The binder covers a largely hydrophobic face of a nuclear transport factor 2 family protein from Bacteroidota, formed mostly by β-strands and edged by loops. It is a 63-residue minibinder that meets this surface with two helices and the loop between them.

Target sequence: MKPTQLVFNFQLIEDKLNDAYVNNDCEKLEELLSNGWSIVEPSFGIISKTDFLKLMKEGKLVHSKMRKEVLQVKNFENIVIVISKGKNIGEYLNVPFDIEVWVTNIFRIENSRWVCILTQEAPIPCVVA

Starting binder: MSEKKRELRIIAKVLVEVYAQNGIPLDEESMRRLARIAAKALEGDDEDVDFALREIEREARKL

Folding the sequences together gives this model.
């Protein structure tokens, strides 16, 4: 598969994942995230799938917009690394956020489906004019 | 080498790169925590944690 086709295919997978976050679709997230999934965020540390979904189910974490532009896909057969530039808008504990992030998602093929096994996010520095 | 070990090596490299890029210290406790995360991502056991730790330590030495 050519690199541009990989980017296109994983953009579709990323869009499905992002839609599930924005719609607060925890049943879909159960399918799209592996049981062992964690998110690594430098400011908040490491959050498990169980804890992350609990925040969403309890309404403590809400996303009004989540977009990711896939920039690079690294193919290691059963493992694919997707590097994207993202924009996250929402609220955490009723405190609004509107941030741009570098996102690395690691996908693994499981039962003929790509499942996200790890997410890393890092804030993109803002350039003040 | 087993497929899981190959996958753990890839995950270890990513985690170390994330920590380095964000200026997060890779002390012994942080490396052990990352090893558990890498192994958990693949639903691994204690042997997978040990292997991931060795891979994380090897990647960290490249920094």
């Amino acid at each position: 598969m050519k690199p541009t086709q990989l980017v296109f295919n994983f953009q579709l997978i990323e869009d499905k994942l992002n839609d599930a976050y924005v719609n607060n679709d925890c049943e879909k997230l159960e399918e799209l995230l592996s049981n062992g999934w964690s998110i690594v965020e430098p400011s908040f540390g490491i959050i498990s799938k169980t804890d992350f979904l609990k925040l969403m189910k309890e309404g403590k974490l809400v996303h009004s917009k989540m977009r990711k532009e896939v920039l690079q896909v690294k193919n290691f057969e059963n493992i694919v690394i997707v590097i994207s530039k993202g924009k996250n808008i929402g609220e955490y504990l009723n405190v609004p956020f509107d941030i741009e992030v570098w996102v690395t998602n690691i996908f693994r093929i499981e039962n003929s489906r790509w499942v996200c096994i790890l997410t890393q996010e890092a804030p993109i520095p803002c350039v003040v004019a | 080498m087993s497929e899981k070990k190959r996958e753990l090596r890839i995950i270890a490299k990513v985690l170390v790169e994330v920590y380095a890029q964000n200026g997060i210290p890779l002390d012994e406790e942080s490396m052990r925590r990352l090893a558990r995360i890498a192994a958990k991502a693949l639903e691994g056991d204690d042997e997978d944690v040990d292997f991931a730790l060795r891979e994380i330590e090897r990647e960290a030495r490249k920094l």

All structures and binding effects here come from computation, and none from experiment. Each design edits the best binder so far, the incumbent, and is compared with it. Edits always refer to binder residues.

Q: What does L15P, in the first helix, do to the starting binder?

A: It brings a predicted gain and becomes the incumbent. Leucine rested on target L118, whereas proline only grazes L118 and Q120. Binder I11 picks up target I79 and I117, and binder V14 reaches T104. Proline usually strains a helix, so the benefit may come from its neighbours settling differently.

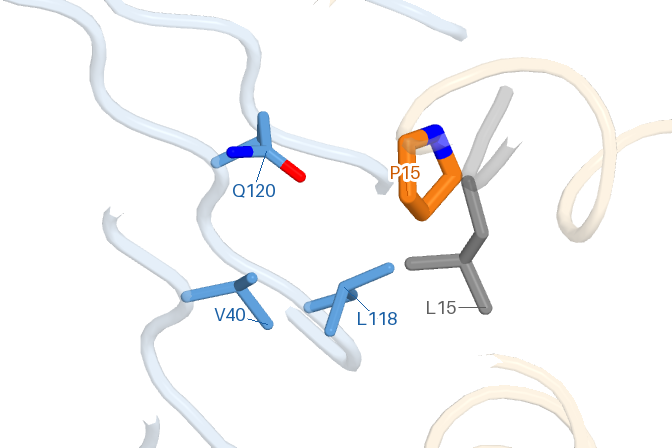
L15P near target V40, L118 and Q120, with the old side chain gray, the new one orange and target residues blue. Here and below, any dashes link polar atoms that lie close in one sampled model; a bond that most other predictions lack is treated as absent in the text.

Q: What if N22R in the first helix is combined with R33N and A41G in the second?

A: The modelled interaction gets much weaker. Arginine 22 finds target W102 and asparagine 33 stays against I46, while glycine 41 gives up alanine's close fit with I117. The loss cannot be assigned to any one edit.

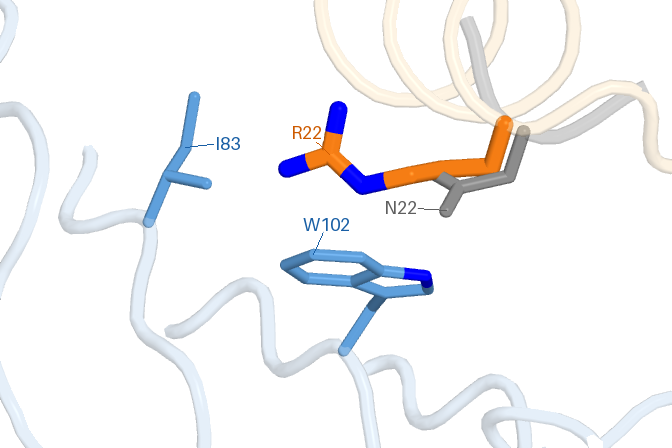
N22R beside target I83 and W102, with the old binder laid onto the new pose.

Q: How do E3L, at the start of the first helix, and K40Q and A41M, in the second, fare together?

A: The predicted loss is large. Previously, E3 hydrogen-bonded to target N78, K40 lay against G36 and A41 against I117. The new binder cannot be placed reliably, leaving the cause uncertain.

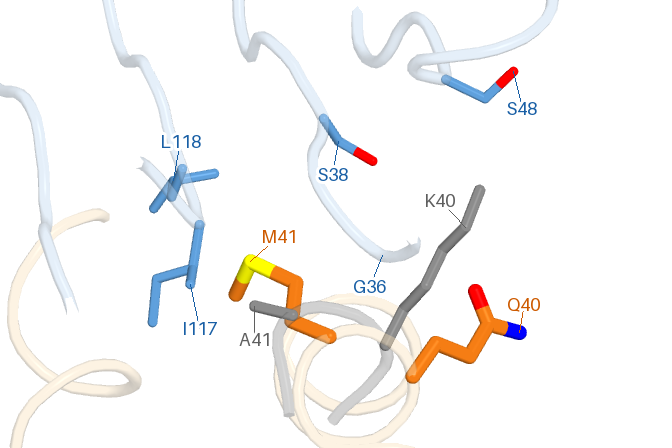
A41M and K40Q near target G36, S38, I117 and L118.

Q: What happens when P15L restores the leucine, alongside R33N and I37A in the second helix?

A: The modelled interaction gets stronger, making this the incumbent. Leucine 15 contacts target L118 and Q120, and its backbone hydrogen-bonds to Q120. Position 37 trades target S38 and I46 for V40 and L118, while asparagine 33 only skims V40, G45 and I46. Binder Y19 gains Q120 and N22 gains W102, although E3's hydrogen bond and I11's extra contacts disappear. Smaller side chains may let the second helix sit closer, but their separate contributions are unknown.

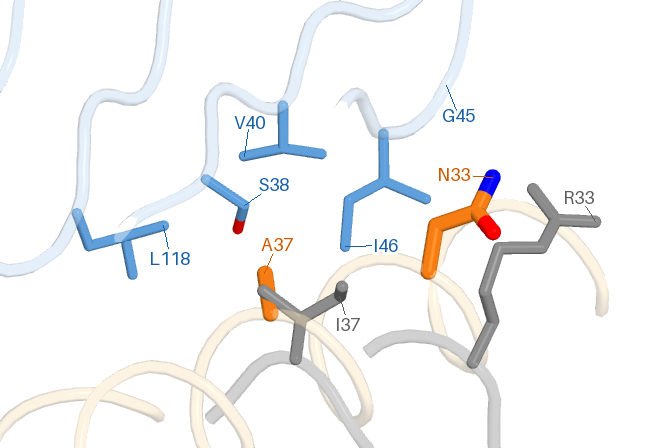
I37A and R33N near target S38, V40, G45, I46 and L118.

Q: What does A41F do in the second helix?

A: It causes a large predicted loss. Alanine fitted against target I117, and with phenylalanine no trustworthy bound arrangement emerges. The site probably lacks room for a ring, and crowding could also explain the earlier design containing A41M.

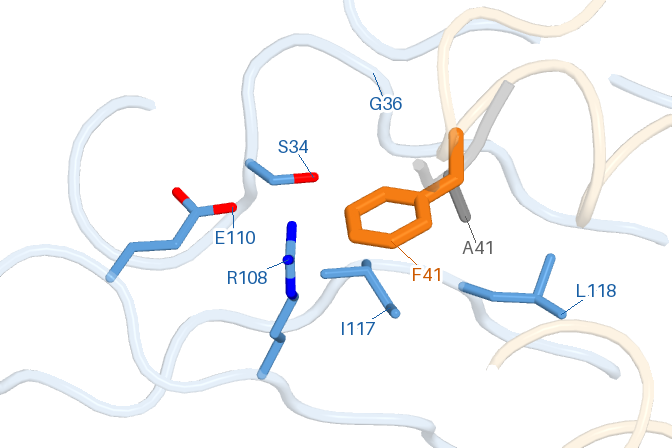
A41F near target G36, R108, I117 and L118.

Q: How does I10L, in the first helix, compare?

A: Predicted binding is about the same, so the incumbent stays. Isoleucine touched target F76, and leucine reaches I79 and I81 as well. Extra hydrophobic contact here brings no evident reward.

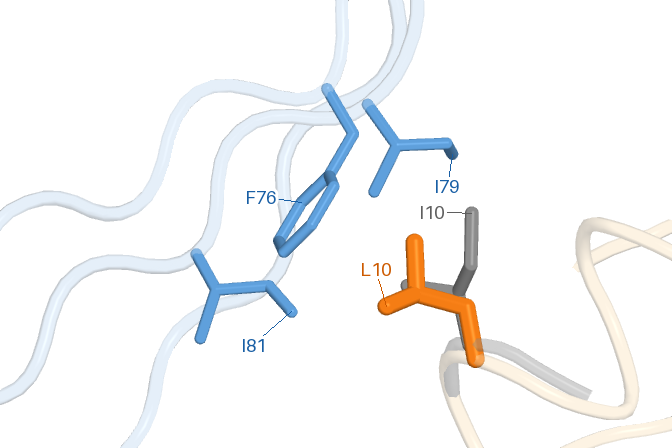
I10L beside target F76, I79 and I81.

Q: What follows from N33D in the second helix?

A: The modelled interaction weakens. Asparagine lightly brushed target V40, G45 and I46, whereas aspartate presses against I46. Binder A37 also shifts from V40 and L118 to I46. The two amino acids are similar in size, which suggests that a negative charge is costly against this nonpolar patch.

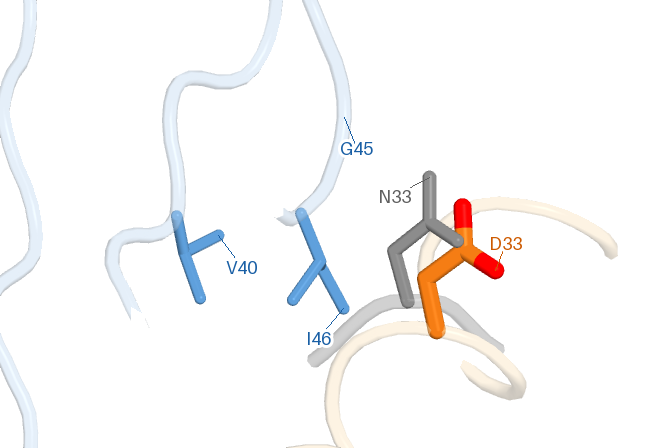
N33D beside target V40, G45 and I46.

Q: What does N22R do on its own, late in the first helix?

A: A predicted gain makes this the incumbent. Asparagine hydrogen-bonded to target W102 and touched A122; arginine drops both interactions but still lies against W102. Its long side chain may suit the broad aromatic ring. Binder V14 gains target K74 and F76, while L15 loses its hydrogen bond to Q120, V18 leaves Q120 and Y19 leaves P42. The same edit was part of a large predicted loss earlier, so its setting matters.

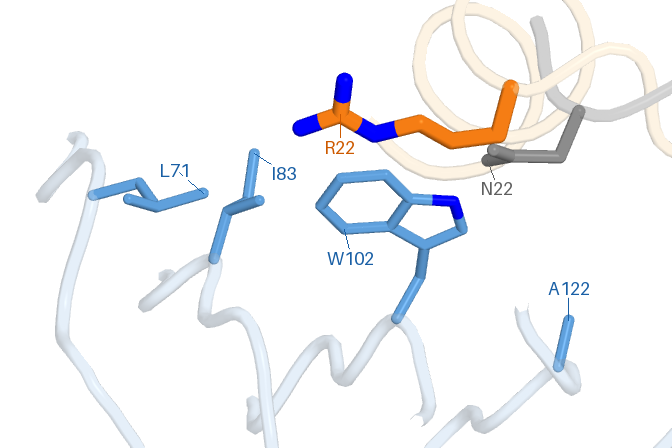
N22R near target L71, I83, W102 and A122.

Q: What about R6K, early in the first helix?

A: The prediction hardly moves, and the edit is not kept. Arginine was only grazing target F76 and E77 by now, and lysine makes no lasting contact. This position seems peripheral.

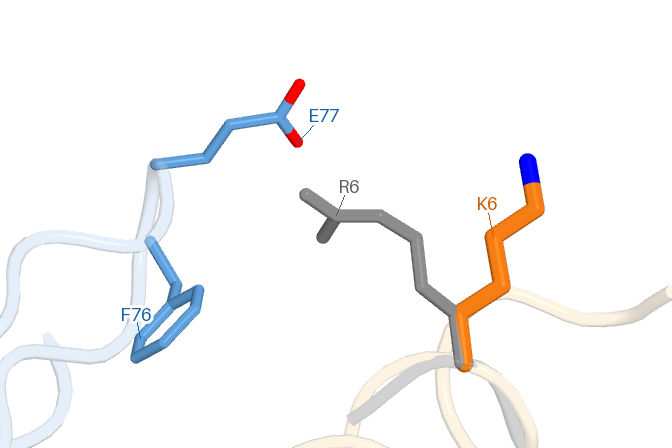
R6K near target F76 and E77.

Q: How does R22M fare in the first helix?

A: The modelled interaction holds level, leaving arginine in place. Methionine lies against target W102 just as arginine did. This suggests that a long side chain covering the ring matters more than positive charge.

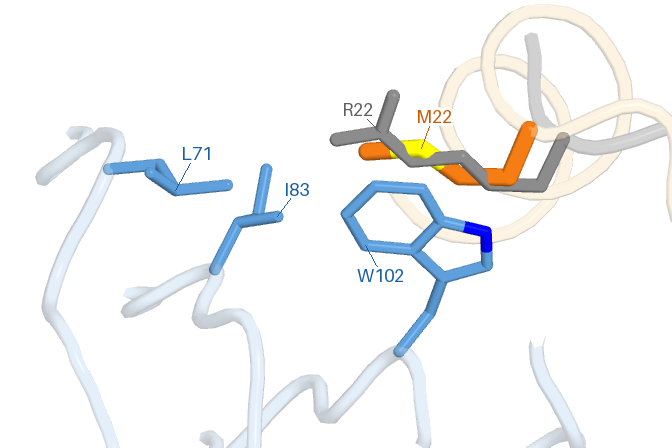
R22M near target L71, I83 and W102.

Q: What does the charge reversal R36E do in the second helix?

A: There is no clear predicted change. Arginine leaned on target I46, while glutamate scarcely reaches it. That contact appears dispensable, and staying clear of I46 may spare this acid the cost seen with aspartate 33.

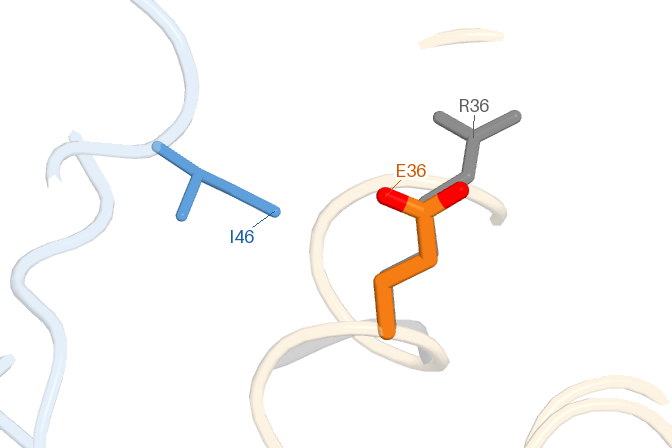
R36E beside target I46.

Q: And K40Y, one turn further along?

A: Predicted binding stays much as it was. Lysine sat against target G36, and tyrosine turns to I46. Binder N33 gains G45, and L34 and A37 gain V40, but V14 loses K74 and F76. The changes on the two helices may cancel, and the incumbent remains.

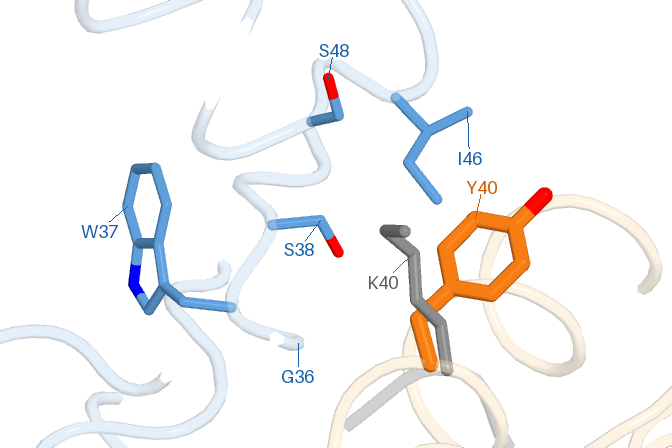
K40Y near target G36, S38, I46 and S48.

Q: What comes of I10V and V14A in the first helix, with I24A in the loop?

A: The result is a large predicted loss. Valine 10 keeps target F76, but alanine 14 retains only I81, losing K74 and F76. Alanine 24 loses P42 and hardly reaches A122. Binder L34 gains V40, yet the thinner hydrophobic coverage elsewhere probably outweighs it.

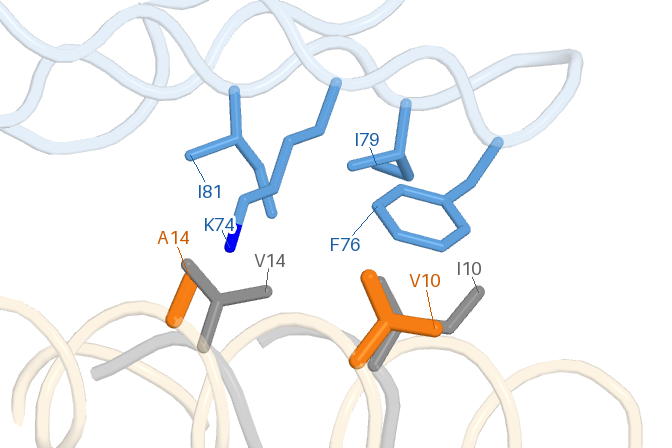
V14A and I10V near target K74, F76, I79 and I81.

Q: How do E7D, I11Y and E17D, all in the first helix, fare?

A: The modelled interaction becomes far weaker. In the incumbent, E7 touches target I79 and forms a salt bridge with R108, E17 pairs with K74, and I11 rests on I106. The edited binder has no dependable placement. Shorter acids may fall short of their partners, or tyrosine may crowd the interface; this design cannot distinguish the two.

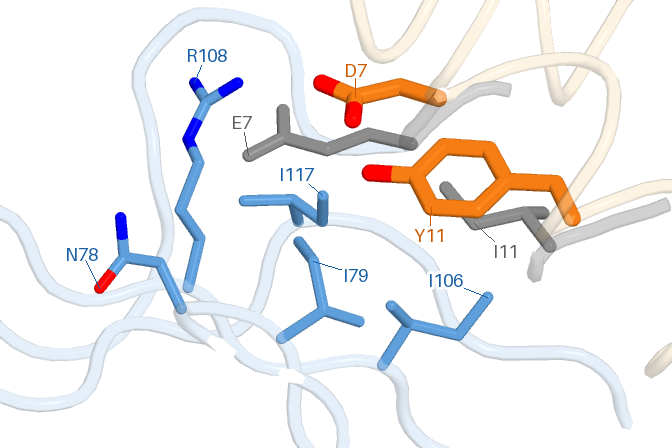
I11Y and E7D near target I79, I106, R108 and I117.

Q: What does I10A do alone in the first helix?

A: It gives neither a clear predicted gain nor a loss, and is not adopted. Alanine still touches target F76, and binder L15 gains T104. Since position 10 tolerates both leucine and alanine, the earlier loss with I10V more likely arose from V14A, I24A or the combination.

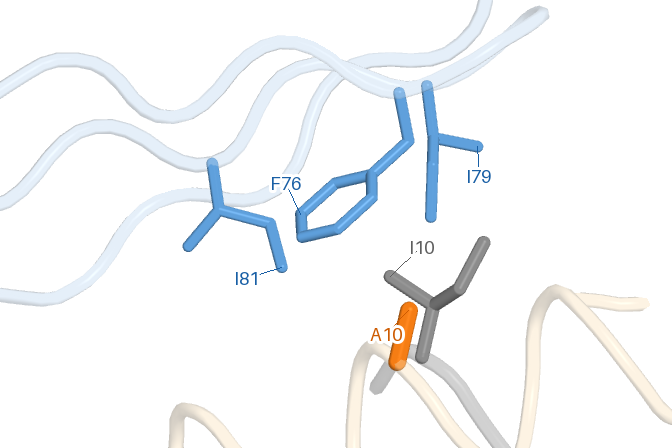
I10A near target F76, I79 and I81.

Q: What does A41G do alone in the second helix?

A: The modelled interaction is essentially unchanged, so alanine stays. Glycine gives up target I117 and L118 but makes a backbone-to-backbone hydrogen bond with G36. Binder L42 takes over I117, L15 gains I106 and L34 gains V40, which may compensate. All three edits of the N22R, R33N and A41G design are therefore tolerated together here. That earlier binder had P15 and I37, so its large predicted loss apparently depended on this background.

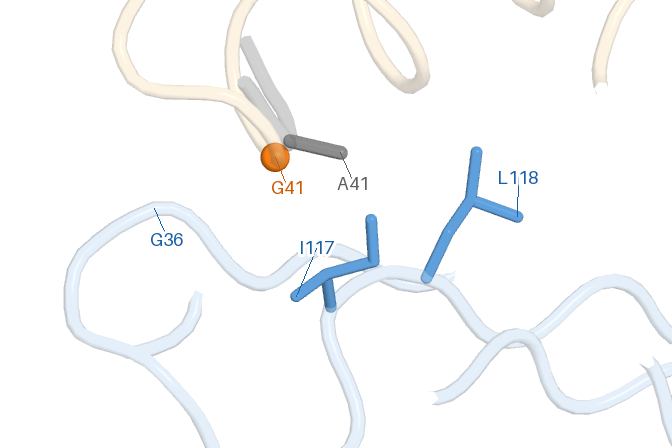
A41G near target G36, I117 and L118.

The best design overall carries N22R, R33N and I37A, with leucine back at position 15. It shows a large predicted gain over the start, and its interface is modelled with confidence.

Final binder: MSEKKRELRIIAKVLVEVYAQRGIPLDEESMRNLARAAAKALEGDDEDVDFALREIEREARKL

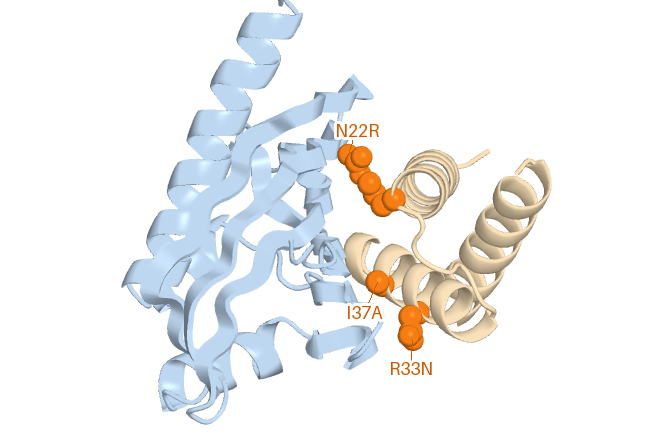
The final complex, with the target pale blue, the binder pale orange and side chains that differ from the start as orange spheres.

The predictions favor a hydrophobic stripe along the first helix, with binder I11 on target I106, V14 on F76 and I81, and V18 on I83. Binder L15 and Y19 meet Q120, and loop residue I24 covers P42 and A122. Glutamates at 7 and 17 pair with target R108 and K74. Support for keeping 7, 11, 14, 17 and 24 comes from combined edits, so their individual importance is uncertain. Position 22 does well with a long side chain, arginine or methionine, against target W102.

On the second helix, the predictions favor neutral asparagine at 33 beside target I46 together with alanine at 37 against L118, and alanine or glycine at 41. Positions 6, 10, 36 and 40 tolerate the single edits tried. The changes to avoid are a bulky ring at 41, aspartate at 33, trimming several hydrophobic anchors at once, and shortening both glutamates while enlarging position 11.